Design review of a minibinder against a DUF1699 family protein

The target was a DUF1699 family protein from Methanomicrobia: MRIRVVSTKSEIERLNRDEMFVHLAFRASNADIFRLLQRCPQLKAIQVPASYYRTLSQAGKMFLQIHGVTLIEGDVWGHRKDLSEYLIIEEQDLRRISELLSSGMSPEDIAESLCDDMKVSPGLVRFIGETRRS

The starting design was an 80-residue minibinder: GLTEEEQVEELKRKIREMGRKVEKEARKKRKEGKISEETEKKILRQISKVKRNIPNLKSPDDLDFILFFVEHLLEEIKSA

Predicted starting complex, target first:
């Protein structure tokens, strides 16, 4: 599973049309979010830092809901943008989430137990768990 | 001039009116075979979500952004 890390609003115009998961490492305006969704029609989720998550307007949140895009609060850890535009969640980590779901563990509990090992925010682990359960 | 409360209600009315135009245009394009049934259903769900959430928007700036989106959606459907 790959997550495109976007550090500036000017990057939006260069994004791959097939992007499904994006992390915004900057405070995006409602206009930036509109352009992002126009550029990436397959988008499923956007992760944003806590400070931006708290200040996103009601219209911005509603706009994402209208497009079926999940808003996730979380940060990226140890990502080197000079090395890659993507944060990669390895297939073995995705299988581990699926195994814990099959054992009856809730996405919330999975996030608490795995987020430190996976270098992935609890919100993103919970999202992955919820998506694989359905 | 309108008061802020009058601006909010006028913008909500415009959004609802534009939403009806989007619904009508989507159904027309579906009947003409220019969009798929799945595309029509997606558009109608988007407008349903707009309608349900309008009462929660309290500022003219938020409502202006949603009106802009619904106007853009209509133009996209018309160009299909």

The site was mostly helical. Target A59, M62, F63 and I66 formed a hydrophobic patch edged by Q58, Q65 and H67, while another stretch of the target supplied N30, F34 and Q38. The binder's second helix lay against target M62, Q65 and I66, the loop after it met target Q58, A59 and M62, and its third helix spanned the patch and the F34 side. All structures and binding outcomes here were estimated computationally, and none has been measured. Substitutions always refer to the binder.

1. D62S replaced an aspartate in the third helix that rested against target A59. With it, the binder was predicted to bind far less readily than the starting design, which remained the current lead. The variant could not be placed on the target with confidence, so its contacts offered no explanation. The aspartate's charge or shape may have helped position this end of the helix.

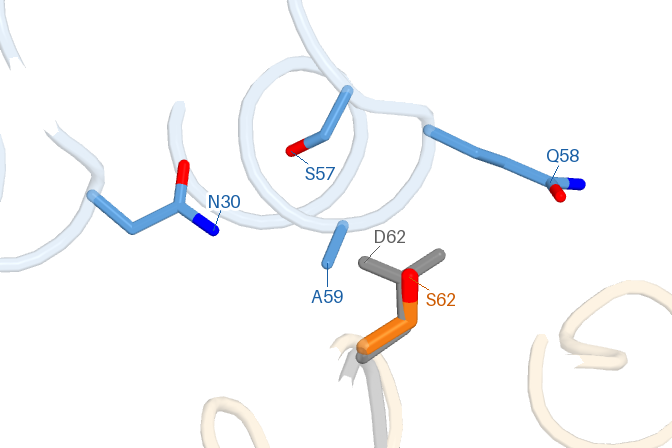
D62S near target N30, S57, Q58 and A59, with the old side chain in gray, the new one in orange and target residues in blue. Here and below, any dashes link polar atoms that lie close in one sampled model; the text goes by what most predictions agree on, which may be fewer bonds.

2. Q46M changed a second-helix glutamine that lay against target I66. The prediction was that the binder would bind better with this substitution, and the variant became the current lead. Methionine touched the same isoleucine, and its nonpolar side chain may have suited that neighbor somewhat better than an amide.

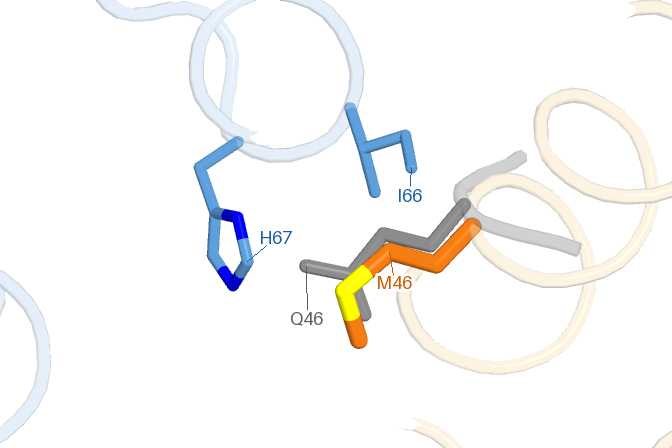
Q46M beside target I66 and H67.

3. H72Y replaced a third-helix histidine that contacted target F34 and hydrogen-bonded to target Q38. Relative to the current lead, the variant was expected to bind about the same, and it was not kept. Tyrosine preserved both interactions and also packed against Q38, although binder E76 lost its hydrogen bond to that residue. Either polar ring appeared able to serve here.

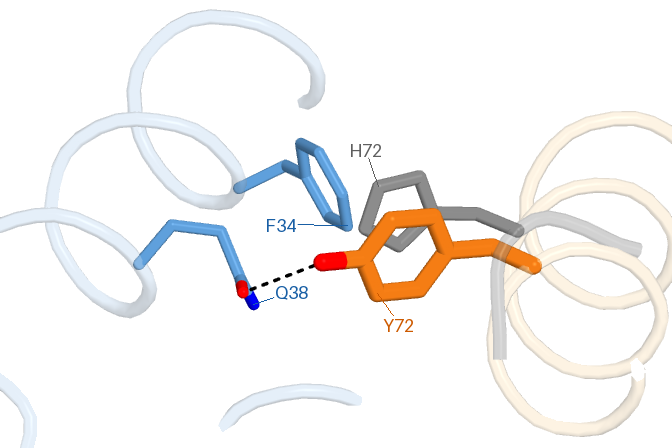
H72Y with target F34 and Q38.

4. S59K altered a loop serine that had no persistent contact with the target. The substitution favored binding in the model and was carried forward alongside Q46M. Lysine found no lasting partner either, and binder L57 lost its contact with target A59. The contacts did not explain the gain, though a change in loop conformation or overall charge was possible.

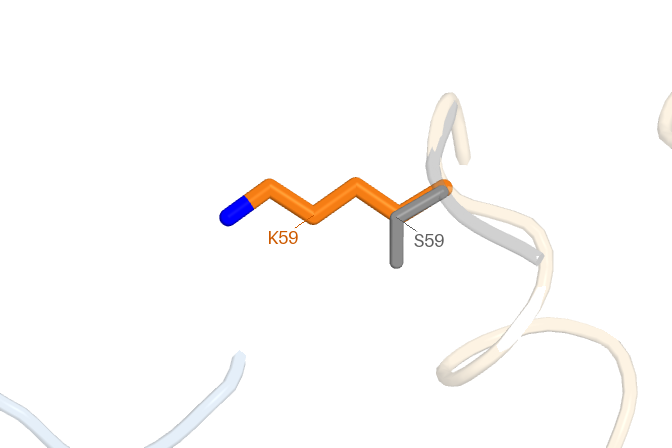
S59K, with no target residue near enough to be drawn.

5. N53G removed a second-helix side chain that leaned on target M62. The binder was now predicted to bind more readily, and N53G joined Q46M and S59K in the current lead. Glycine only grazed the methionine. Removing a polar amide from beside a hydrophobic residue may have outweighed the usual cost of glycine in a helix.

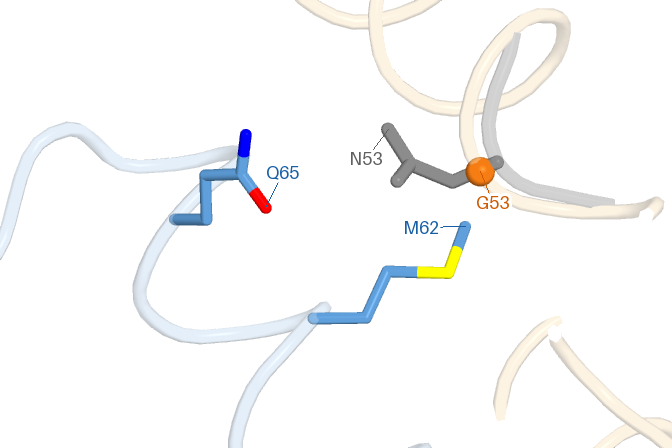
N53G next to target M62 and Q65.

6. E76A shortened a third-helix glutamate that only brushed target Q38. With this substitution the binder was expected to bind about equally well, so the current lead kept E76. Alanine made no consistent target contact, suggesting that the glutamate's marginal interaction had contributed little.

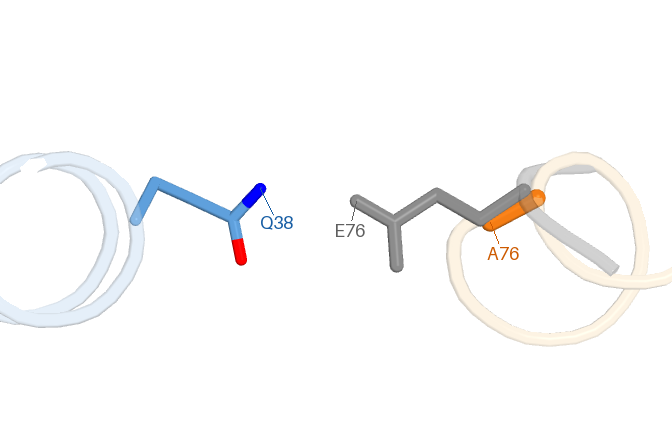
E76A near target Q38.

7. M46Q restored the original glutamine where methionine lay against target I66. Compared with the current lead, predicted binding was about the same, and M46 stayed. Glutamine again contacted that isoleucine. Methionine's earlier advantage therefore seemed either modest or dependent on the surrounding sequence, which now included S59K and N53G.

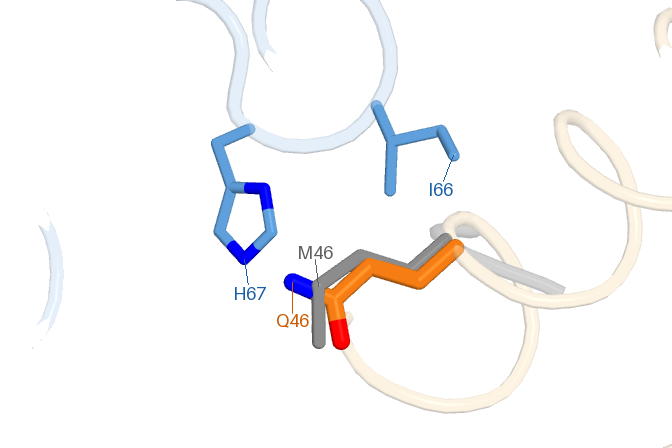
M46Q beside target I66 and H67.

8. D62Y put a large aromatic residue in place of the aspartate touching target A59. It strongly disfavored binding in the model and was discarded. No reliable bound arrangement emerged. Crowding was conceivable, but the much smaller serine had also fared badly, pointing to the loss of something particular to aspartate.

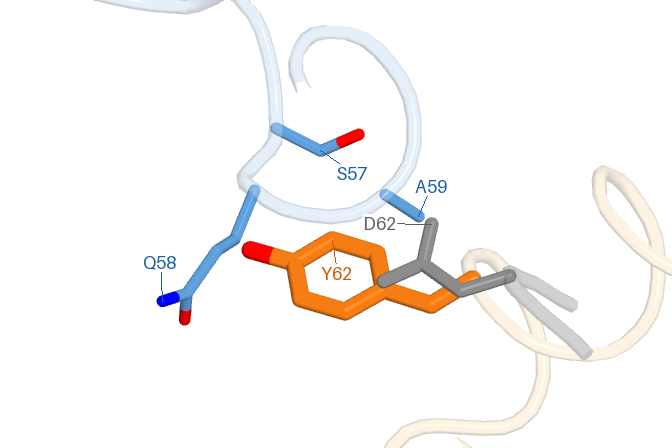
D62Y near target S57, Q58 and A59.

9. F65N replaced a third-helix phenylalanine that contacted target N30, F34, A59 and F63. The resulting binder was predicted to bind far less readily, and F65 was retained. Asparagine reached only A59 and F63, and binder H72 lost its hydrogen bond to target Q38. Elsewhere, binder M46 met target H67, binder I66 met target F63, and binder D62 hydrogen-bonded to the backbone of target A59. These additions apparently could not replace a hydrophobic ring bridging both parts of the site.

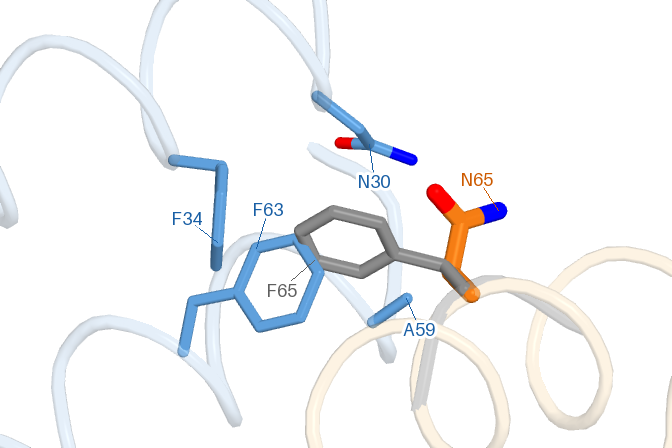
F65N among target N30, F34, A59 and F63.

10. H72L exchanged the histidine that touched target F34 and hydrogen-bonded to target Q38 for leucine. The prediction was that the binder would bind worse, and the substitution was dropped. Leucine kept the F34 contact but could not bond to Q38, while binder M46 gained a contact with target H67. Since tyrosine had kept the bond and been tolerated, a ring able to hydrogen-bond probably mattered here.

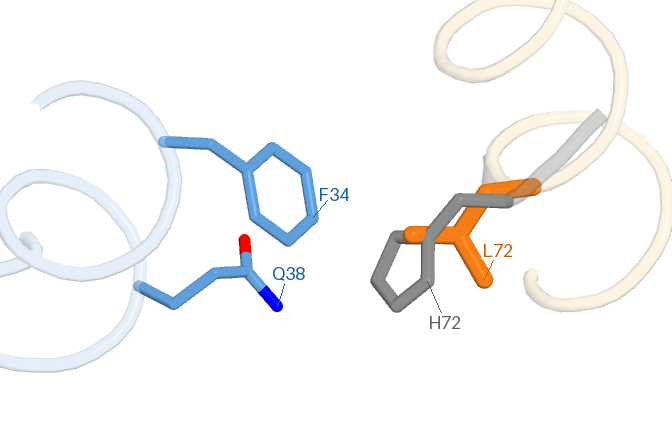
H72L with target F34 and Q38.

11. I66Y enlarged a third-helix isoleucine that sat against target A59 and M62. Relative to the current lead, the variant was expected to bind far worse and was set aside. Tyrosine contacted target A59, M62, F63 and I66 and hydrogen-bonded to the backbones of A59 and F63, while binder L57 regained target A59. However, binder K49 lost its bond to the backbone of target Q65, and binder V50 came away from target M62 and I66. The larger ring probably made its contacts at the expense of the second helix.

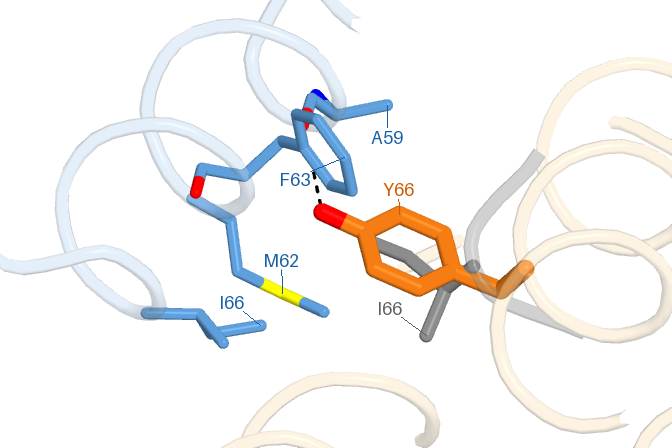
I66Y among target A59, M62, F63 and I66.

12. I54P introduced proline at a second-helix position that only skimmed target M62. This strongly disfavored predicted binding and was not adopted. Proline itself packed against M62, but binder V50 lost that residue and binder I66 lost target A59. Proline restricts the backbone and lacks an amide hydrogen, so it may have distorted the helix and shifted nearby side chains.

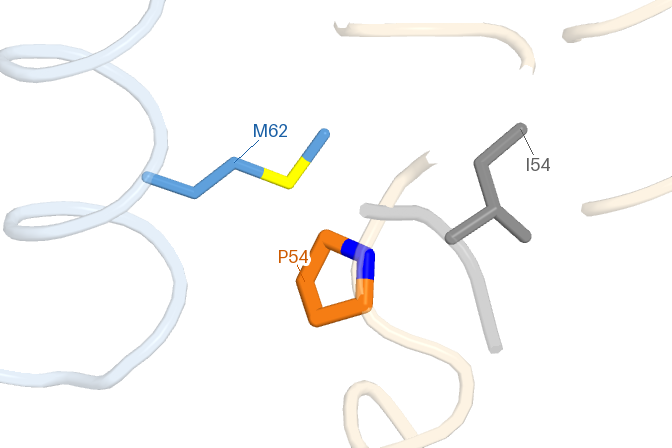
I54P next to target M62.

13. I54L exchanged the same isoleucine, at the fringe of target M62, for its isomer. The binder was predicted to bind much as before, and I54 stayed. Leucine made a similarly faint contact. Its tolerance supported the idea that proline's penalty had come from the backbone.

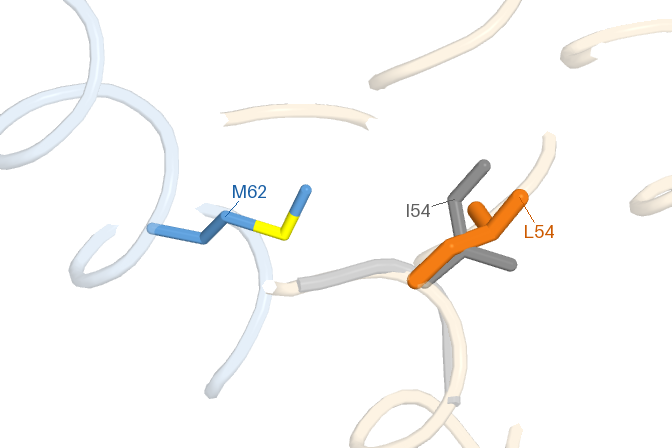
I54L next to target M62.

14. I66S placed a small polar residue where isoleucine contacted target A59 and M62. With this substitution the binder was expected to bind far worse, leaving the current lead unchanged. Serine only grazed target A59, M62 and F63. Binder K49 lost its bond to the target Q65 backbone, binder V50 lost target M62, and binder F69 traded target I66 for F34. New hydrogen bonds from binder D62 to target S57 and the A59 backbone did not compensate. Together with I66Y, this suggested a need for a medium-sized hydrophobic side chain.

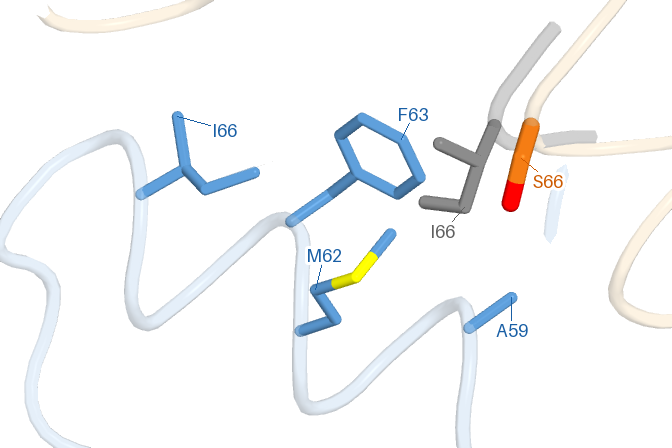
I66S among target A59, M62, F63 and I66.

15. F69V shrank a third-helix phenylalanine that lay against target F63, I66 and H67. Against the current lead, computed binding was about the same, and F69 was kept. Valine contacted target F34 and F63, while binder M46 picked up target H67. This redistribution of packing may have made up for the missing ring.

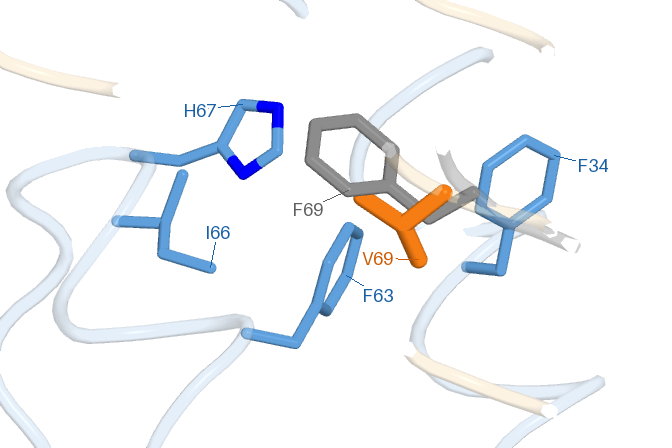
F69V with target F34, F63, I66 and H67.

16. T3S changed a loop threonine near the binder's N terminus that had no regular contact with the target. It had an essentially neutral influence on predicted binding and was not carried forward. Serine also lacked a lasting contact, consistent with a conservative change outside the interface.

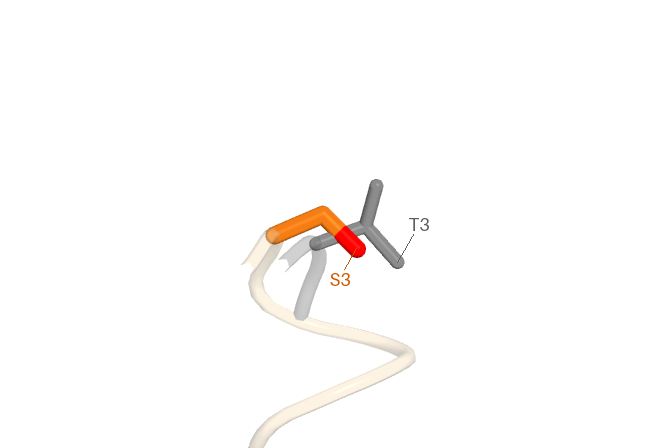
T3S, with no target residue close enough to appear.

17. D62H put histidine in place of the aspartate resting on target A59. The binder was now predicted to bind less readily, and D62 remained. Histidine contacted target S57 as well as A59, but binder V50 lost target M62 and binder I66 lost target A59. Its own packing may have partly offset the loss of aspartate, since the penalty was smaller than with serine or tyrosine.

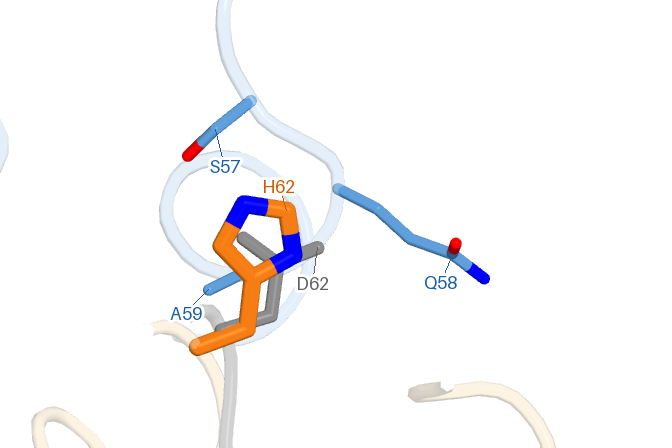
D62H near target S57, Q58 and A59.

18. D62A trimmed that aspartate, in contact with target A59, to a methyl side chain. The prediction was that the binder would bind far worse, and the variant was discarded. Alanine scarcely reached A59, binder V50 lost target M62, and binder F65 lost target F34 and A59. These wider losses suggested that aspartate helped seat the surrounding interface, although its single packing partner did not reveal how.

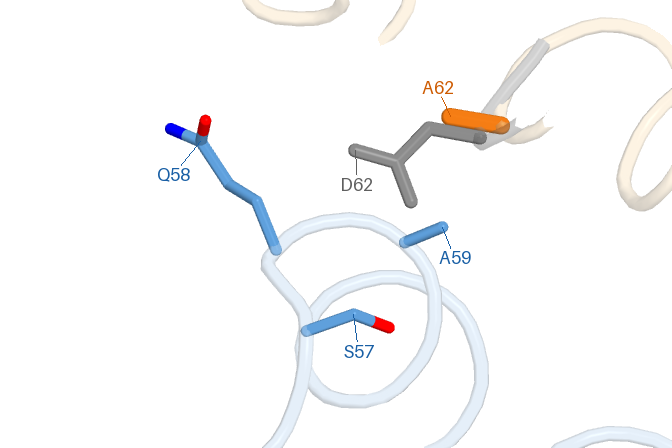
D62A near target S57, Q58 and A59.

The best design overall was variant 5, carrying Q46M+S59K+N53G, and it was predicted to bind far better than the starting design, with a confidently modelled interface. Its sequence was: GLTEEEQVEELKRKIREMGRKVEKEARKKRKEGKISEETEKKILRMISKVKRGIPNLKKPDDLDFILFFVEHLLEEIKSA

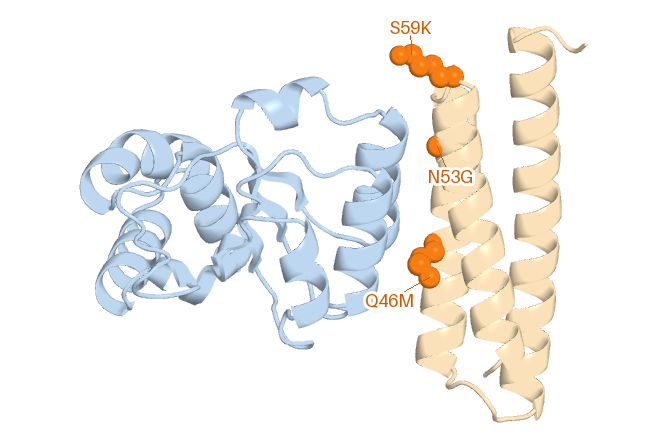
The whole final complex, with the target in pale blue, the binder in pale orange and the substituted positions of Q46M+S59K+N53G as orange spheres.

For this target, the predictions favored a closely fitted hydrophobic face on the binder's third helix. Binder F65 supplied a ring spanning target N30, F34, A59 and F63, and binder I66 supplied a medium-sized nonpolar side chain against target A59 and M62. Aspartate at binder position 62 outperformed every replacement tried, for reasons the contacts left unclear. At binder position 72, histidine or tyrosine could both touch target F34 and hydrogen-bond to target Q38. Binder position 69 accepted phenylalanine or valine.

Along the second helix, the favored design kept binder K49 bonded to the target Q65 backbone and binder V50 against target M62 and I66. Several poorer variants lost some of these contacts, but neither residue was substituted directly, nor were binder L57 and F68. The predicted gains came from more peripheral binder positions: glycine at 53, lysine at 59 and, less certainly, methionine at 46. The predictions argued against replacing binder D62, putting small polar residues at binder positions 65 or 66, a bulky ring at 66 or proline at 54, and giving up the hydrogen bond from position 72 to target Q38.